# Fitting a helical minibinder to an acidic face of KNR4

A lone tryptophan sits on a loop of the binding site, on a surface where aspartates and glutamates are interspersed with nonpolar side chains. The target is the cell wall assembly/cell proliferation coordinating protein KNR4 from Pseudanabaena, and the binder was a 94-residue helical miniprotein. All structures and binding effects described here were computed rather than measured.

Target sequence: MKSKKMIMNSLKKIEYILEKILKLDRDPRRQSELIAGLPKQEIIDTFANHKLLPPDLLIQIYEKYNGILWLNPFFSFLSLESAFELYNAYRDIKKDCNDFAWESTWFPIFDQNADIQICINLENLSLITVDLECDSTEVIANHYEDYLDALVEVFEMGSYILQPYDSIELDELVWDELREKYKI

Starting binder: MSDEEIEKEIKRFLRRLRVLLVMLRRAVKRSDDDDDDDDDDDEILPLFSRFAYIMAKLLAYMVLHGDDDPDVDDAIRRYRDEAFSLYFYWRRRR

This is the structural model for those sequences.
């Protein structure tokens, strides 16, 4: 019961952030496109075919949105099909390049221009960036809820800077304080 | 530069190109399924440009530092051919 309520609250936080981003005065050609969700059983079956268990968070999100296109400037939320195509590519790269730092529990859910992906660790729900340009990985939150809470507060405070090409950047001083507050 | 460092850099270029191809193929397929194609240039064209840039850097790097490696040559050819096919297909719809 409590975990299901938290997951509904997590989806509401994501939708709050989406609403704030969509209200920014942006190029109408870059407006986000929300893709219809998938049946719950299809989501479970797709993960099972890859020998993975989807966390409740991903089931809830994919039931509502099977992708969010052009969620610039932060990321695009990958459709389940795209996410698994990328997961399979990562797995194949790991086989060929043992020094690739990706781990098989890291499921890619967001993409920034095919250079940086944000993965969720399916076992502990941490968030990890995989930066293909710098060939590096970084844990950016020990739990995704802490990162979401910090982002909600950024948008509640209006503590962001709209940059050229509809890029949104965080006020670094405020973000440093929020990182301490939420332990990210 | 050691042979080990050269091999690592070539593999890094190939990783970036492969992920770019995955994202390109999905973006092109999505534009094919949706008649609202006017905005695809903002997503798809930068991906092709980035692919071309990284491929050019890899090829220049191979000329300067690389050994003949049939597996690398084969990967370069496959990635280039796939990117060309995707580009040509996408251009026809415009």
């Amino acid at each position: 019961m409590k975990s299901k309520k938290m997951i509904m609250n997590s989806l509401k936080k994501i939708e709050y952030i989406l609403e704030k981003i969509l209200k920014l005065d942006r190029d109408p050609r870059r407006q986000s496109e929300l893709i219809a969700g998938l049946p719950k059983q299809e989501i479970i079956d797709t993960f099972a075919n890859h020998k993975l268990l989807p966390p409740d968070l991903l089931i809830q999100i994919y039931e509502k949105y099977n992708g969010i296109l052009w969620l610039n400037p932060f990321f695009s939320f990958l459709s389940l099909e795209s996410a698994f195509e990328l997961y399979n590519a990562y797995r194949d790269i790991k086989k060929d390049c043992n020094d690739f730092a990706w781990e098989s529990t890291w499921f890619p859910i967001f993409d920034q221009n095919a250079d940086i992906q944000i993965c969720i660790n399916l076992e502990n729900l941490s968030l990890i960036t995989v930066d293909l340009e710098c060939d590096s990985t970084e844990v950016i939150a020990n739990h995704y809820e802490d990162y979401l809470d910090a982002l909600v507060e950024v948008f509640e405070m209006g503590s962001y800077i709209l940059q050229p090409y509809d890029s949104i950047e965080l006020d670094e001083l405020v973000w440093d304080e929020l990182r301490e507050k939420y332990k990210i | 530069m050691s042979d080990e460092e050269i091999e690592k850099e070539i593999k890094r270029f190939l990783r970036r190109l492969r992920v770019l191809l995955v994202m390109l193929r999905r973006a092109v397929k999505r534009s094919d399924d949706d008649d609202d194609d006017d905005d695809d240039d903002d997503e798809i064209l930068p991906l092709f440009s980035r692919f071309a840039y990284i491929m050019a850097k890899l090829l220049a790097y191979m000329v300067l530092h690389g050994d003949d490696d049939p597996d690398v040559d084969d990967a370069i050819r496959r990635y280039r051919d796939e990117a060309f096919s995707l580009y040509f297909y996408w251009r026809r719809r415009r």

Each mutant was made from, and compared with, the parent sequence, meaning the best design up to that point.

## The charged face of helix 1 and its helix 2 neighbours

In the presence of p.Arg15Glu, predicted binding to the target appeared greatly diminished. Binder Arg15, on helix 1, had rested against target Ile93 and Phe100 and formed a salt bridge with Asp135. With glutamate there, the binder could not be placed reliably. Arginine offers a nonpolar stem and a positive tip, whereas glutamate probably set one negative charge against another.

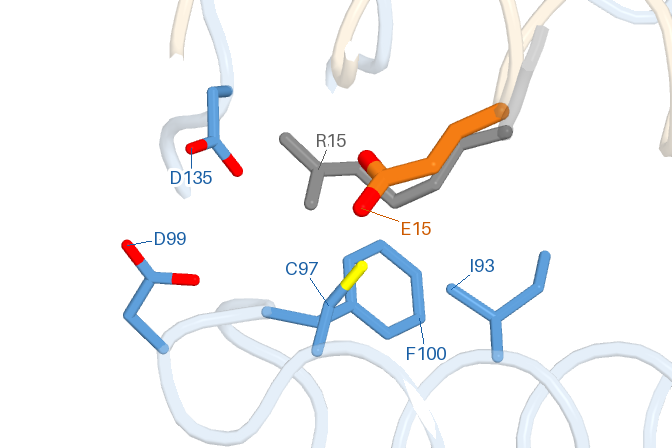
Binder p.Arg15Glu, with the old side chain in gray, the new one in orange, and target residues including Ile93, Phe100 and Asp135 in blue. Here and below, any dashes link polar atoms that lie close in one sampled model; the description keeps to bonds found in a majority of the models.

As for p.Arg26Asn, p.Asp40Val and p.Arg50Trp together, modelled binding suffered. Binder Asn26 still touched target Ser82 and Glu85 but lacked the arginine's salt bridges to Glu81 and Glu85. On helix 2, Trp50 kept the hydrogen bond to the backbone of target Asn113 and lost the bridge to Asp115, while position 40 had no lasting contact in either form. The missing charge pairs were a plausible cause, although no replacement was isolated.

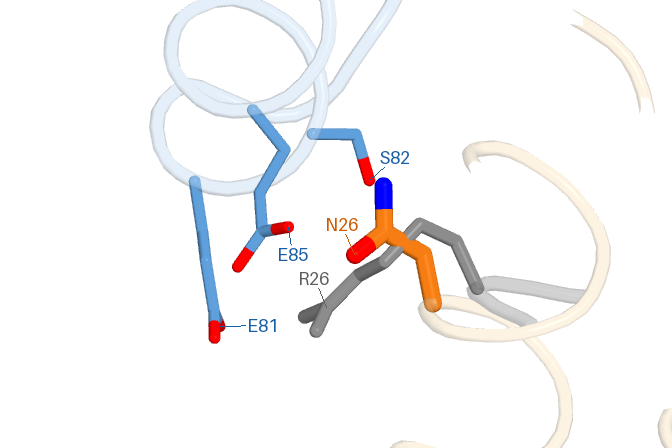
Binder p.Arg26Asn beside target Glu81, Ser82 and Glu85.

Under p.Lys8Arg, p.Met23Gln, p.Arg26Ala and p.Asp42Gly, the interface was predicted to become weaker. Binder Met23 had reached target Leu78, Asp111 and Ala114, but the more polar glutamine kept only Ala114. Ala26 gave up the glutamate bridges and merely grazed target Ser82. Faint contacts from binder positions 8 and 42 vanished, as did the contact between binder Lys11 and target Cys97. Both packing and charge pairing may have contributed to the decline.

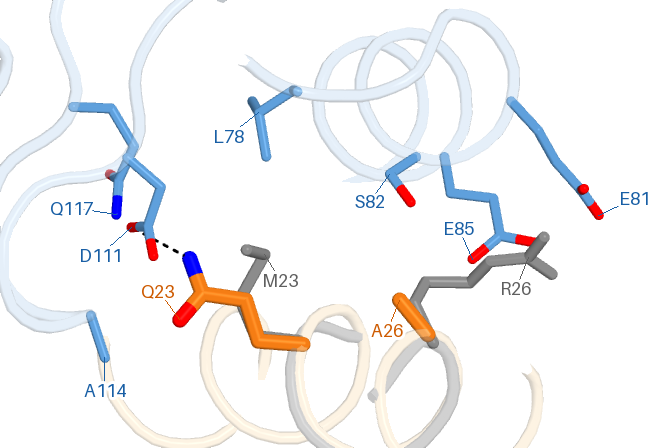
Binder p.Met23Gln and p.Arg26Ala with target Leu78, Glu81, Ser82, Glu85, Asp111 and Ala114.

Predicted affinity for the mutant combining p.Arg26Lys, p.Asp39Ile, p.Glu43Trp and p.Arg50Leu was severely compromised. In the parent sequence, Arg26 had paired with target Glu81 and Glu85 and Arg50 with Asp115, while binder Glu43 lay against target Trp70 and binder Asp39 skimmed the same area. The mutant had no dependable bound arrangement, so the damage could not be traced to any one change.

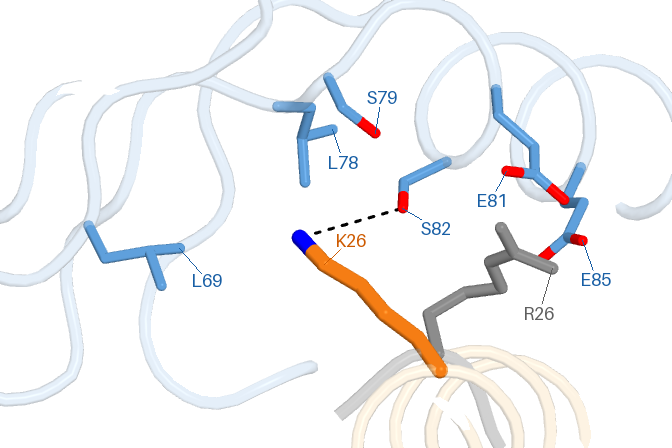
Binder p.Arg26Lys near target Leu78, Glu81, Ser82 and Glu85.

Binding was computed for p.Lys8Leu, and the replacement hurt it. Binder Lys8 had only brushed target Asp99 and Asp135, yet leucine left the docking uncertain. Longer-range attraction to those acids may have mattered, but such light contacts did not really explain the result.

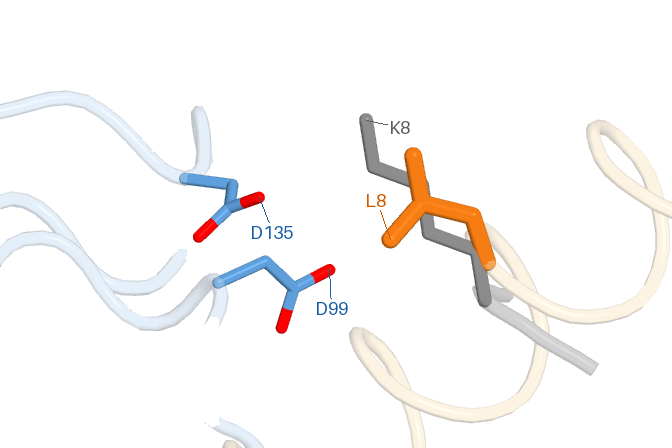
Binder p.Lys8Leu with target Asp99 and Asp135.

When it came to p.Arg15Thr, predicted binding got much worse, and no trustworthy complex emerged. Threonine is neutral, so repulsion could not be the whole story at this position. Its short, branched side chain presumably could neither span target Ile93 and Phe100 nor replace the salt bridge to Asp135.

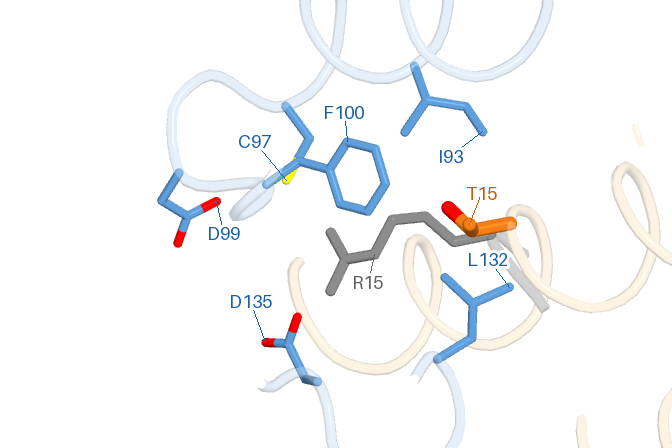
Binder p.Arg15Thr among target Ile93, Phe100, Leu132 and Asp135.

With p.Arg15Asn, p.Arg16Leu, p.Asp39Val and p.Arg50Glu present, modelled binding appeared sharply diminished. Binder Arg16 had lain against target Leu132 and Glu133 and shared target Asp115 with binder Arg50. This mutant removed those positive charges along with Arg15, altered the lightly engaged position 39, and found no convincing placement. Taking so much positive charge away from an acidic site was the likely problem.

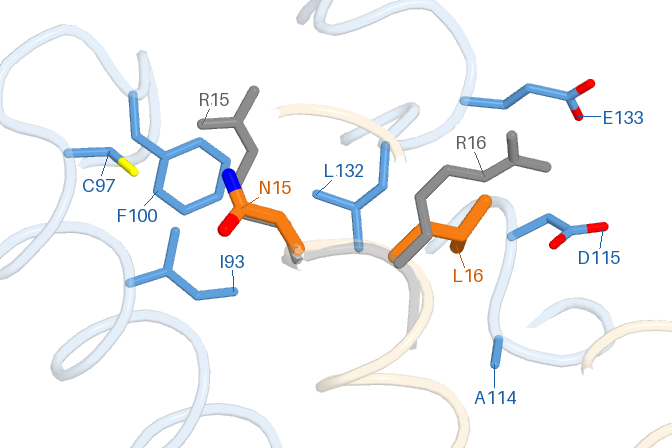
Binder p.Arg15Asn and p.Arg16Leu with target Ile93, Phe100, Asp115, Leu132 and Glu133.

In the case of p.Arg18Gly, predicted binding suffered badly. Binder Arg18 had made only glancing contact with target Asp92 and Ile93, too little to explain why the bound geometry became unresolved. Glycine is a poor helix former, so it may have loosened helix 1 as well as removing a charge. The starting binder remained the parent sequence.

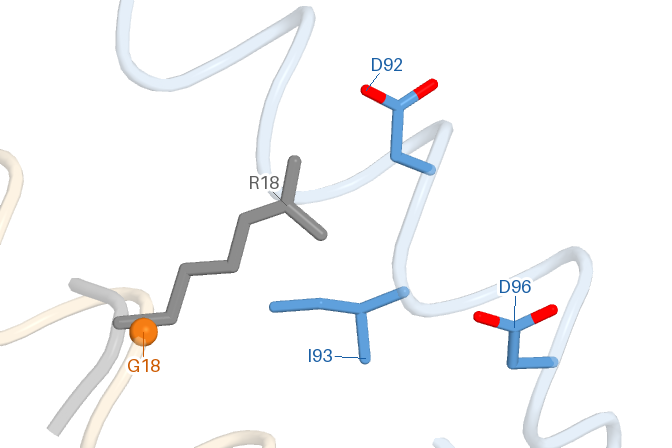
Binder p.Arg18Gly opposite target Asp92, Ile93 and Asp96.

## The target loop from Asn113 to Asp115

Under p.Leu20His, the modelled interface became far stronger. Binder Leu20 had simply leaned on target Ala114. Histidine preserved that contact and added a hydrogen bond to the backbone of target Asn113. A ring that can both pack and hydrogen-bond probably suited this polar loop better than a pure hydrocarbon did. This mutant became the parent sequence.

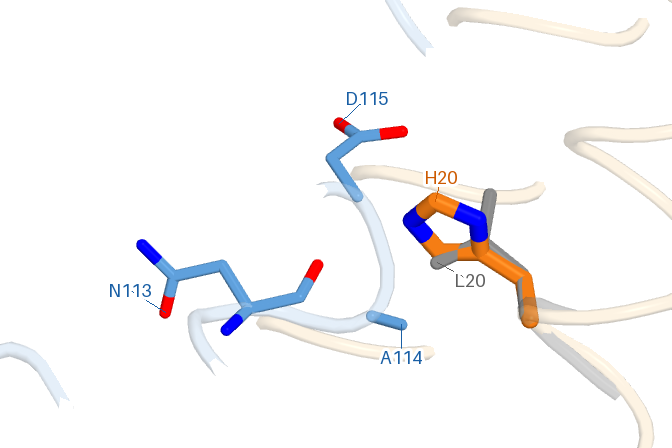
Binder p.Leu20His beside target Asn113, Ala114 and Asp115.

For p.Arg18Ala, p.His20Tyr and p.Arg91Glu, expected affinity was heavily compromised. In the new parent sequence, Arg18 had formed salt bridges with target Asp92 and Asp96 and contacted Ile93; alanine retained just a trace of the Ile93 contact. Binder Tyr20 kept the histidine's interactions and also hydrogen-bonded to target Asp115, while position 91 on helix 3 stayed unengaged. Binder Arg26 lost a hydrogen bond to target Ser82. Removing Arg18 was the likeliest liability, given the glycine result, although the other replacements could not be cleared.

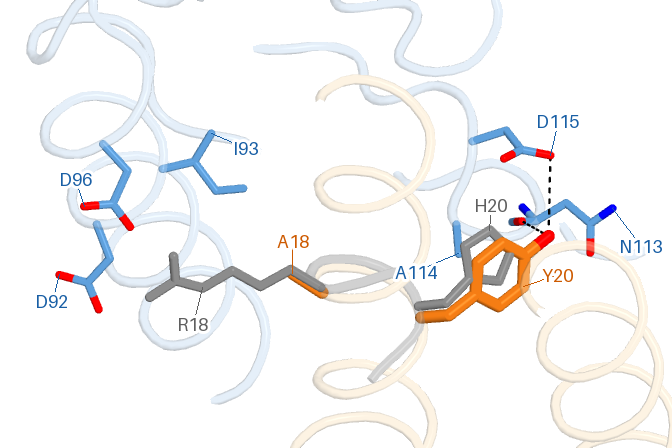
Binder p.His20Tyr and p.Arg18Ala with target Asp92, Ile93, Asp96, Asn113 and Asp115.

## The helical surface from Glu81 to Asp96

Binding was modelled for p.Lys29Arg, p.Arg50Ser and p.Ala75Lys, which together helped it. Binder Lys29 had no stable partner in the parent sequence, whereas Arg29 paired with target Glu85. Lys75 brought binder helix 3 into play through a salt bridge to target Asp96. In exchange, position 50 released target Asp115, and binder His20, Arg25 and Arg26 lost their polar links to target Asn113, Glu85 and Ser82, respectively. The new charge pairs apparently outweighed those losses, and all three replacements were carried forward.

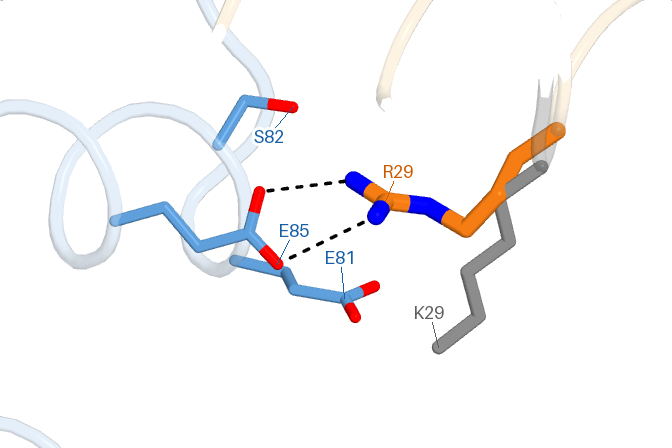
Binder p.Lys29Arg near target Glu81, Ser82 and Glu85.

Turning to p.Val22Ile, p.Met23Leu and p.Arg30Ala, predicted binding got worse. Binder Ile22 met target Glu85 and Leu86 just as valine had. Leu23 kept target Asp111 and Ala114 but no longer reached Leu78 or Leu86, suggesting that methionine's long, unbranched chain fitted this patch better. Ala30 also lost target Leu69, and binder Arg18 slipped off target Ile93, so the cost may have been shared.

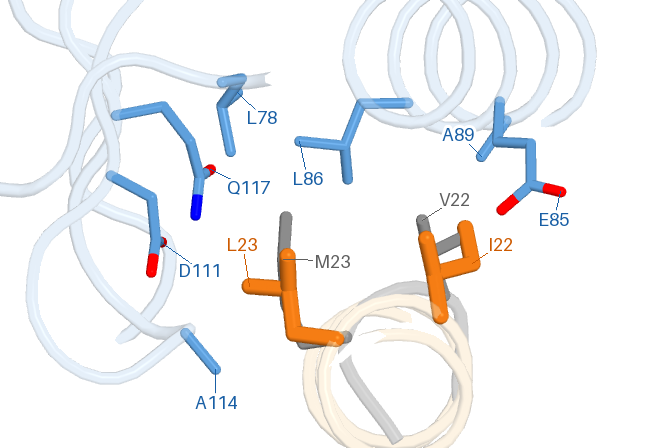
Binder p.Met23Leu and p.Val22Ile with target Leu78, Glu85, Leu86, Asp111 and Ala114.

## The two ends of helix 1

In the presence of p.Arg15Lys, p.Arg16Tyr, p.Arg29His and p.Leu47Lys, computed binding appeared drastically diminished. The parent's Arg15 had paired with target Asp99 and Asp135, its Arg16 with Asp115 and its Arg29 with Glu85, while its Leu47 scarcely met Asn113 and Ala114. The mutant gave no credible complex to inspect. Tyrosine and a mostly neutral histidine would be poor salt-bridge partners, which may account for part of the loss.

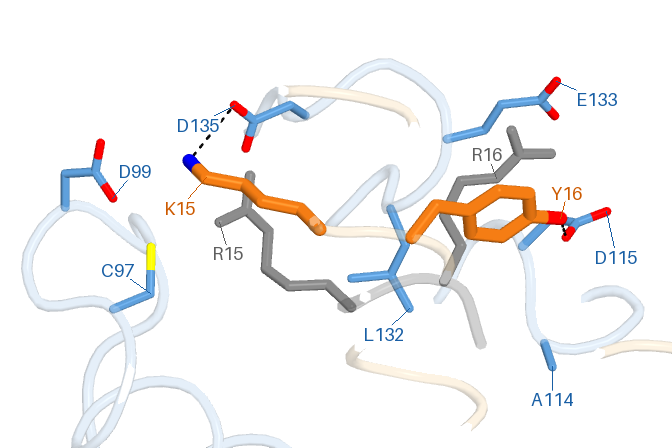
Binder p.Arg15Lys and p.Arg16Tyr with target Asp99, Asp115, Leu132, Glu133 and Asp135.

As for p.Lys11Ser, p.Arg12Lys, p.Arg29Lys and p.Asp39Ser, predicted binding was essentially unaffected. Binder Ser11 hardly reached target Cys97, and Lys12 stayed against target Asp135 without the arginine's hydrogen bond to the Glu133 backbone. Lys29 traded target Glu85 for Glu81, Ser39 let go of target Arg29, and binder Asp34 came near the like-charged target Glu33. These outlying contacts seemed tolerant of change, and the parent sequence was retained.

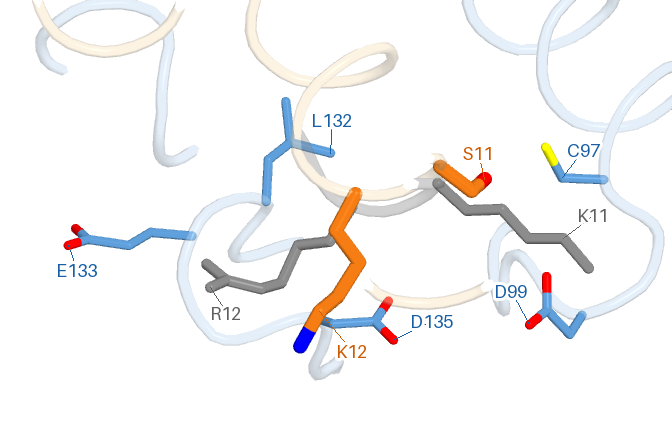
Binder p.Arg12Lys and p.Lys11Ser beside target Cys97, Glu133 and Asp135.

Under p.Arg15Lys, p.Arg25Gln, p.Arg30Asp and p.Asp33Arg, the interface was predicted to become stronger. Binder Lys15 held target Ile93, Phe100 and Asp135, though not Asp99, so lysine was workable here. Gln25 shed a faint contact with target Glu85, Asp30 still lay against target Leu69, and binder Arg18 lost its bridge to target Asp92. Position 33 had been idle, but its arginine now formed a salt bridge with target Glu33. That pairing was a reasonable, though unisolated, source of the gain. All four replacements entered the parent sequence.

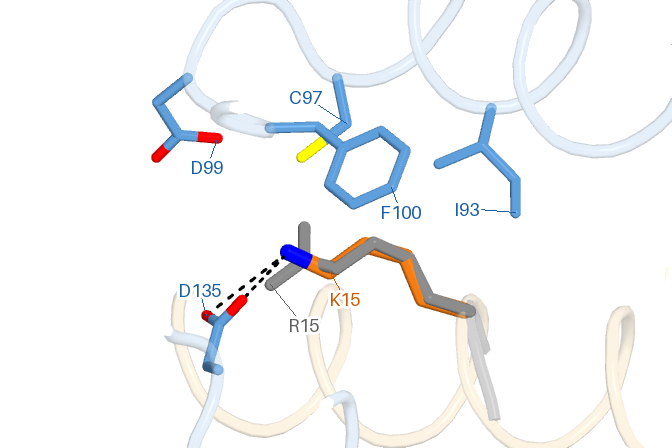
Binder p.Arg15Lys with target Ile93, Asp99, Phe100 and Asp135.

## The Leu78 patch and the Trp70 loop

Modelled affinity for p.Lys11Phe, p.Arg18Glu, p.Met23Phe and p.Asp39Phe was compromised. Binder Phe11 and Phe23 kept their predecessors' partners, and Phe39 only skimmed target Glu33 and Leu69. Glu18 still touched target Ile93, but it lost Ala89 and put a negative charge near Asp92. Binder His20 gained a hydrogen bond to target Asp115, while binder Arg29 lost one to target Ser82. Repulsion at position 18 was the most plausible explanation, in keeping with the other mutants lacking that arginine.

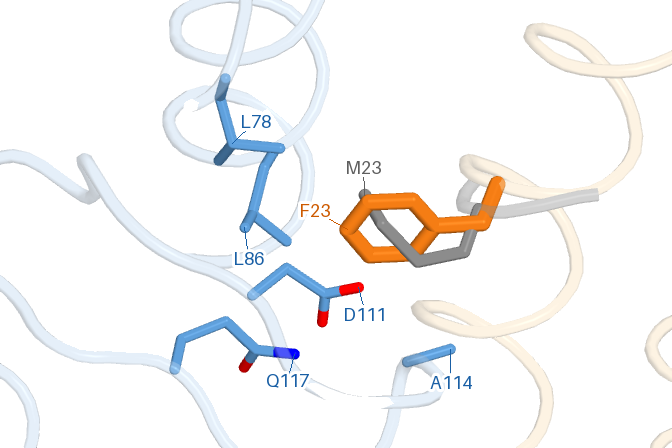
Binder p.Met23Phe among target Leu78, Leu86, Asp111 and Ala114.

Binding was predicted for p.Glu43Pro, which neither helped nor hurt appreciably. Proline on helix 2 sat against target Trp70 as glutamate had, and binder Arg26 picked up a contact with target Leu78. The tryptophan contact apparently did not depend on a carboxylate. The replacement was not kept.

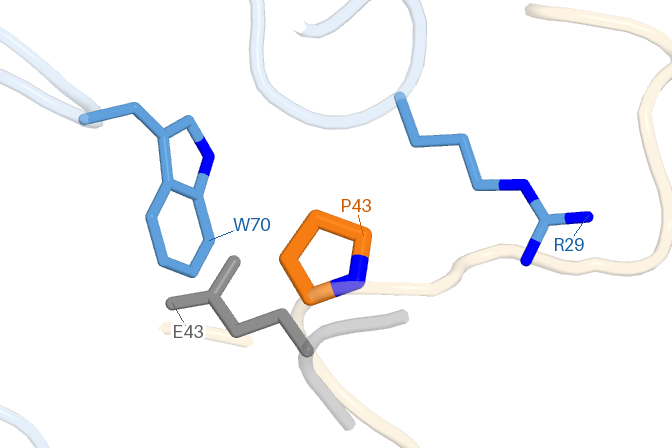
Binder p.Glu43Pro next to target Arg29 and Trp70.

When it came to p.Asp42Ala, computed binding stayed about where it was. Aspartate and alanine both made only marginal contact with target Arg30 and Trp70, so this helix 2 side chain probably contributed little. The parent sequence was unchanged.

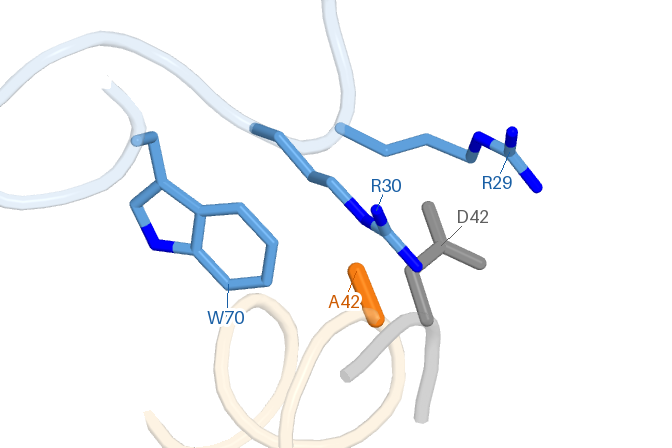
Binder p.Asp42Ala near target Arg29, Arg30 and Trp70.

## The interface as a whole

The best design carried p.Arg15Lys, p.Leu20His, p.Arg25Gln, p.Lys29Arg, p.Arg30Asp, p.Asp33Arg, p.Arg50Ser and p.Ala75Lys. Its interface was modelled with confidence, and it was predicted to bind far better than the starting binder.

Final binder: MSDEEIEKEIKRFLKRLRVHLVMLQRAVRDSDRDDDDDDDDDEILPLFSSFAYIMAKLLAYMVLHGDDDPDVDDKIRRYRDEAFSLYFYWRRRR

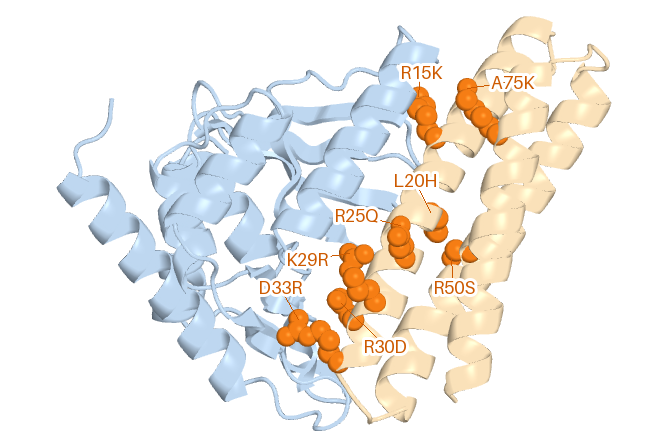
The final complex, with the target in pale blue, the binder in pale orange and side chains that differ from the start as orange spheres.

The predictions favored a binder whose first helix laid long, positive side chains along the target's acids. That meant arginine or lysine at position 15, over target Ile93 and Phe100 and paired with Asp135; arginine at 16, facing target Asp115; and arginine at 18, near target Ile93 and Asp92. Binder Arg29, Arg33 and Lys75 extended this pattern to target Glu81 and Glu85, Glu33, and Asp96, respectively, although each arrived alongside other changes.

Between the charges, the models favored histidine at position 20 against the target's Asn113 loop, the only replacement to bring a gain on its own. They also favored keeping binder Met23 across target Leu78, Leu86 and Ala114, with binder Val19 and Val22 packed nearby. Positions 42 and 43 tolerated the single replacements tried. The predictions argued against acidic or short neutral residues at 15 and 18, against leucine at 8 and, less certainly, against replacing Arg16, Met23 or Arg26.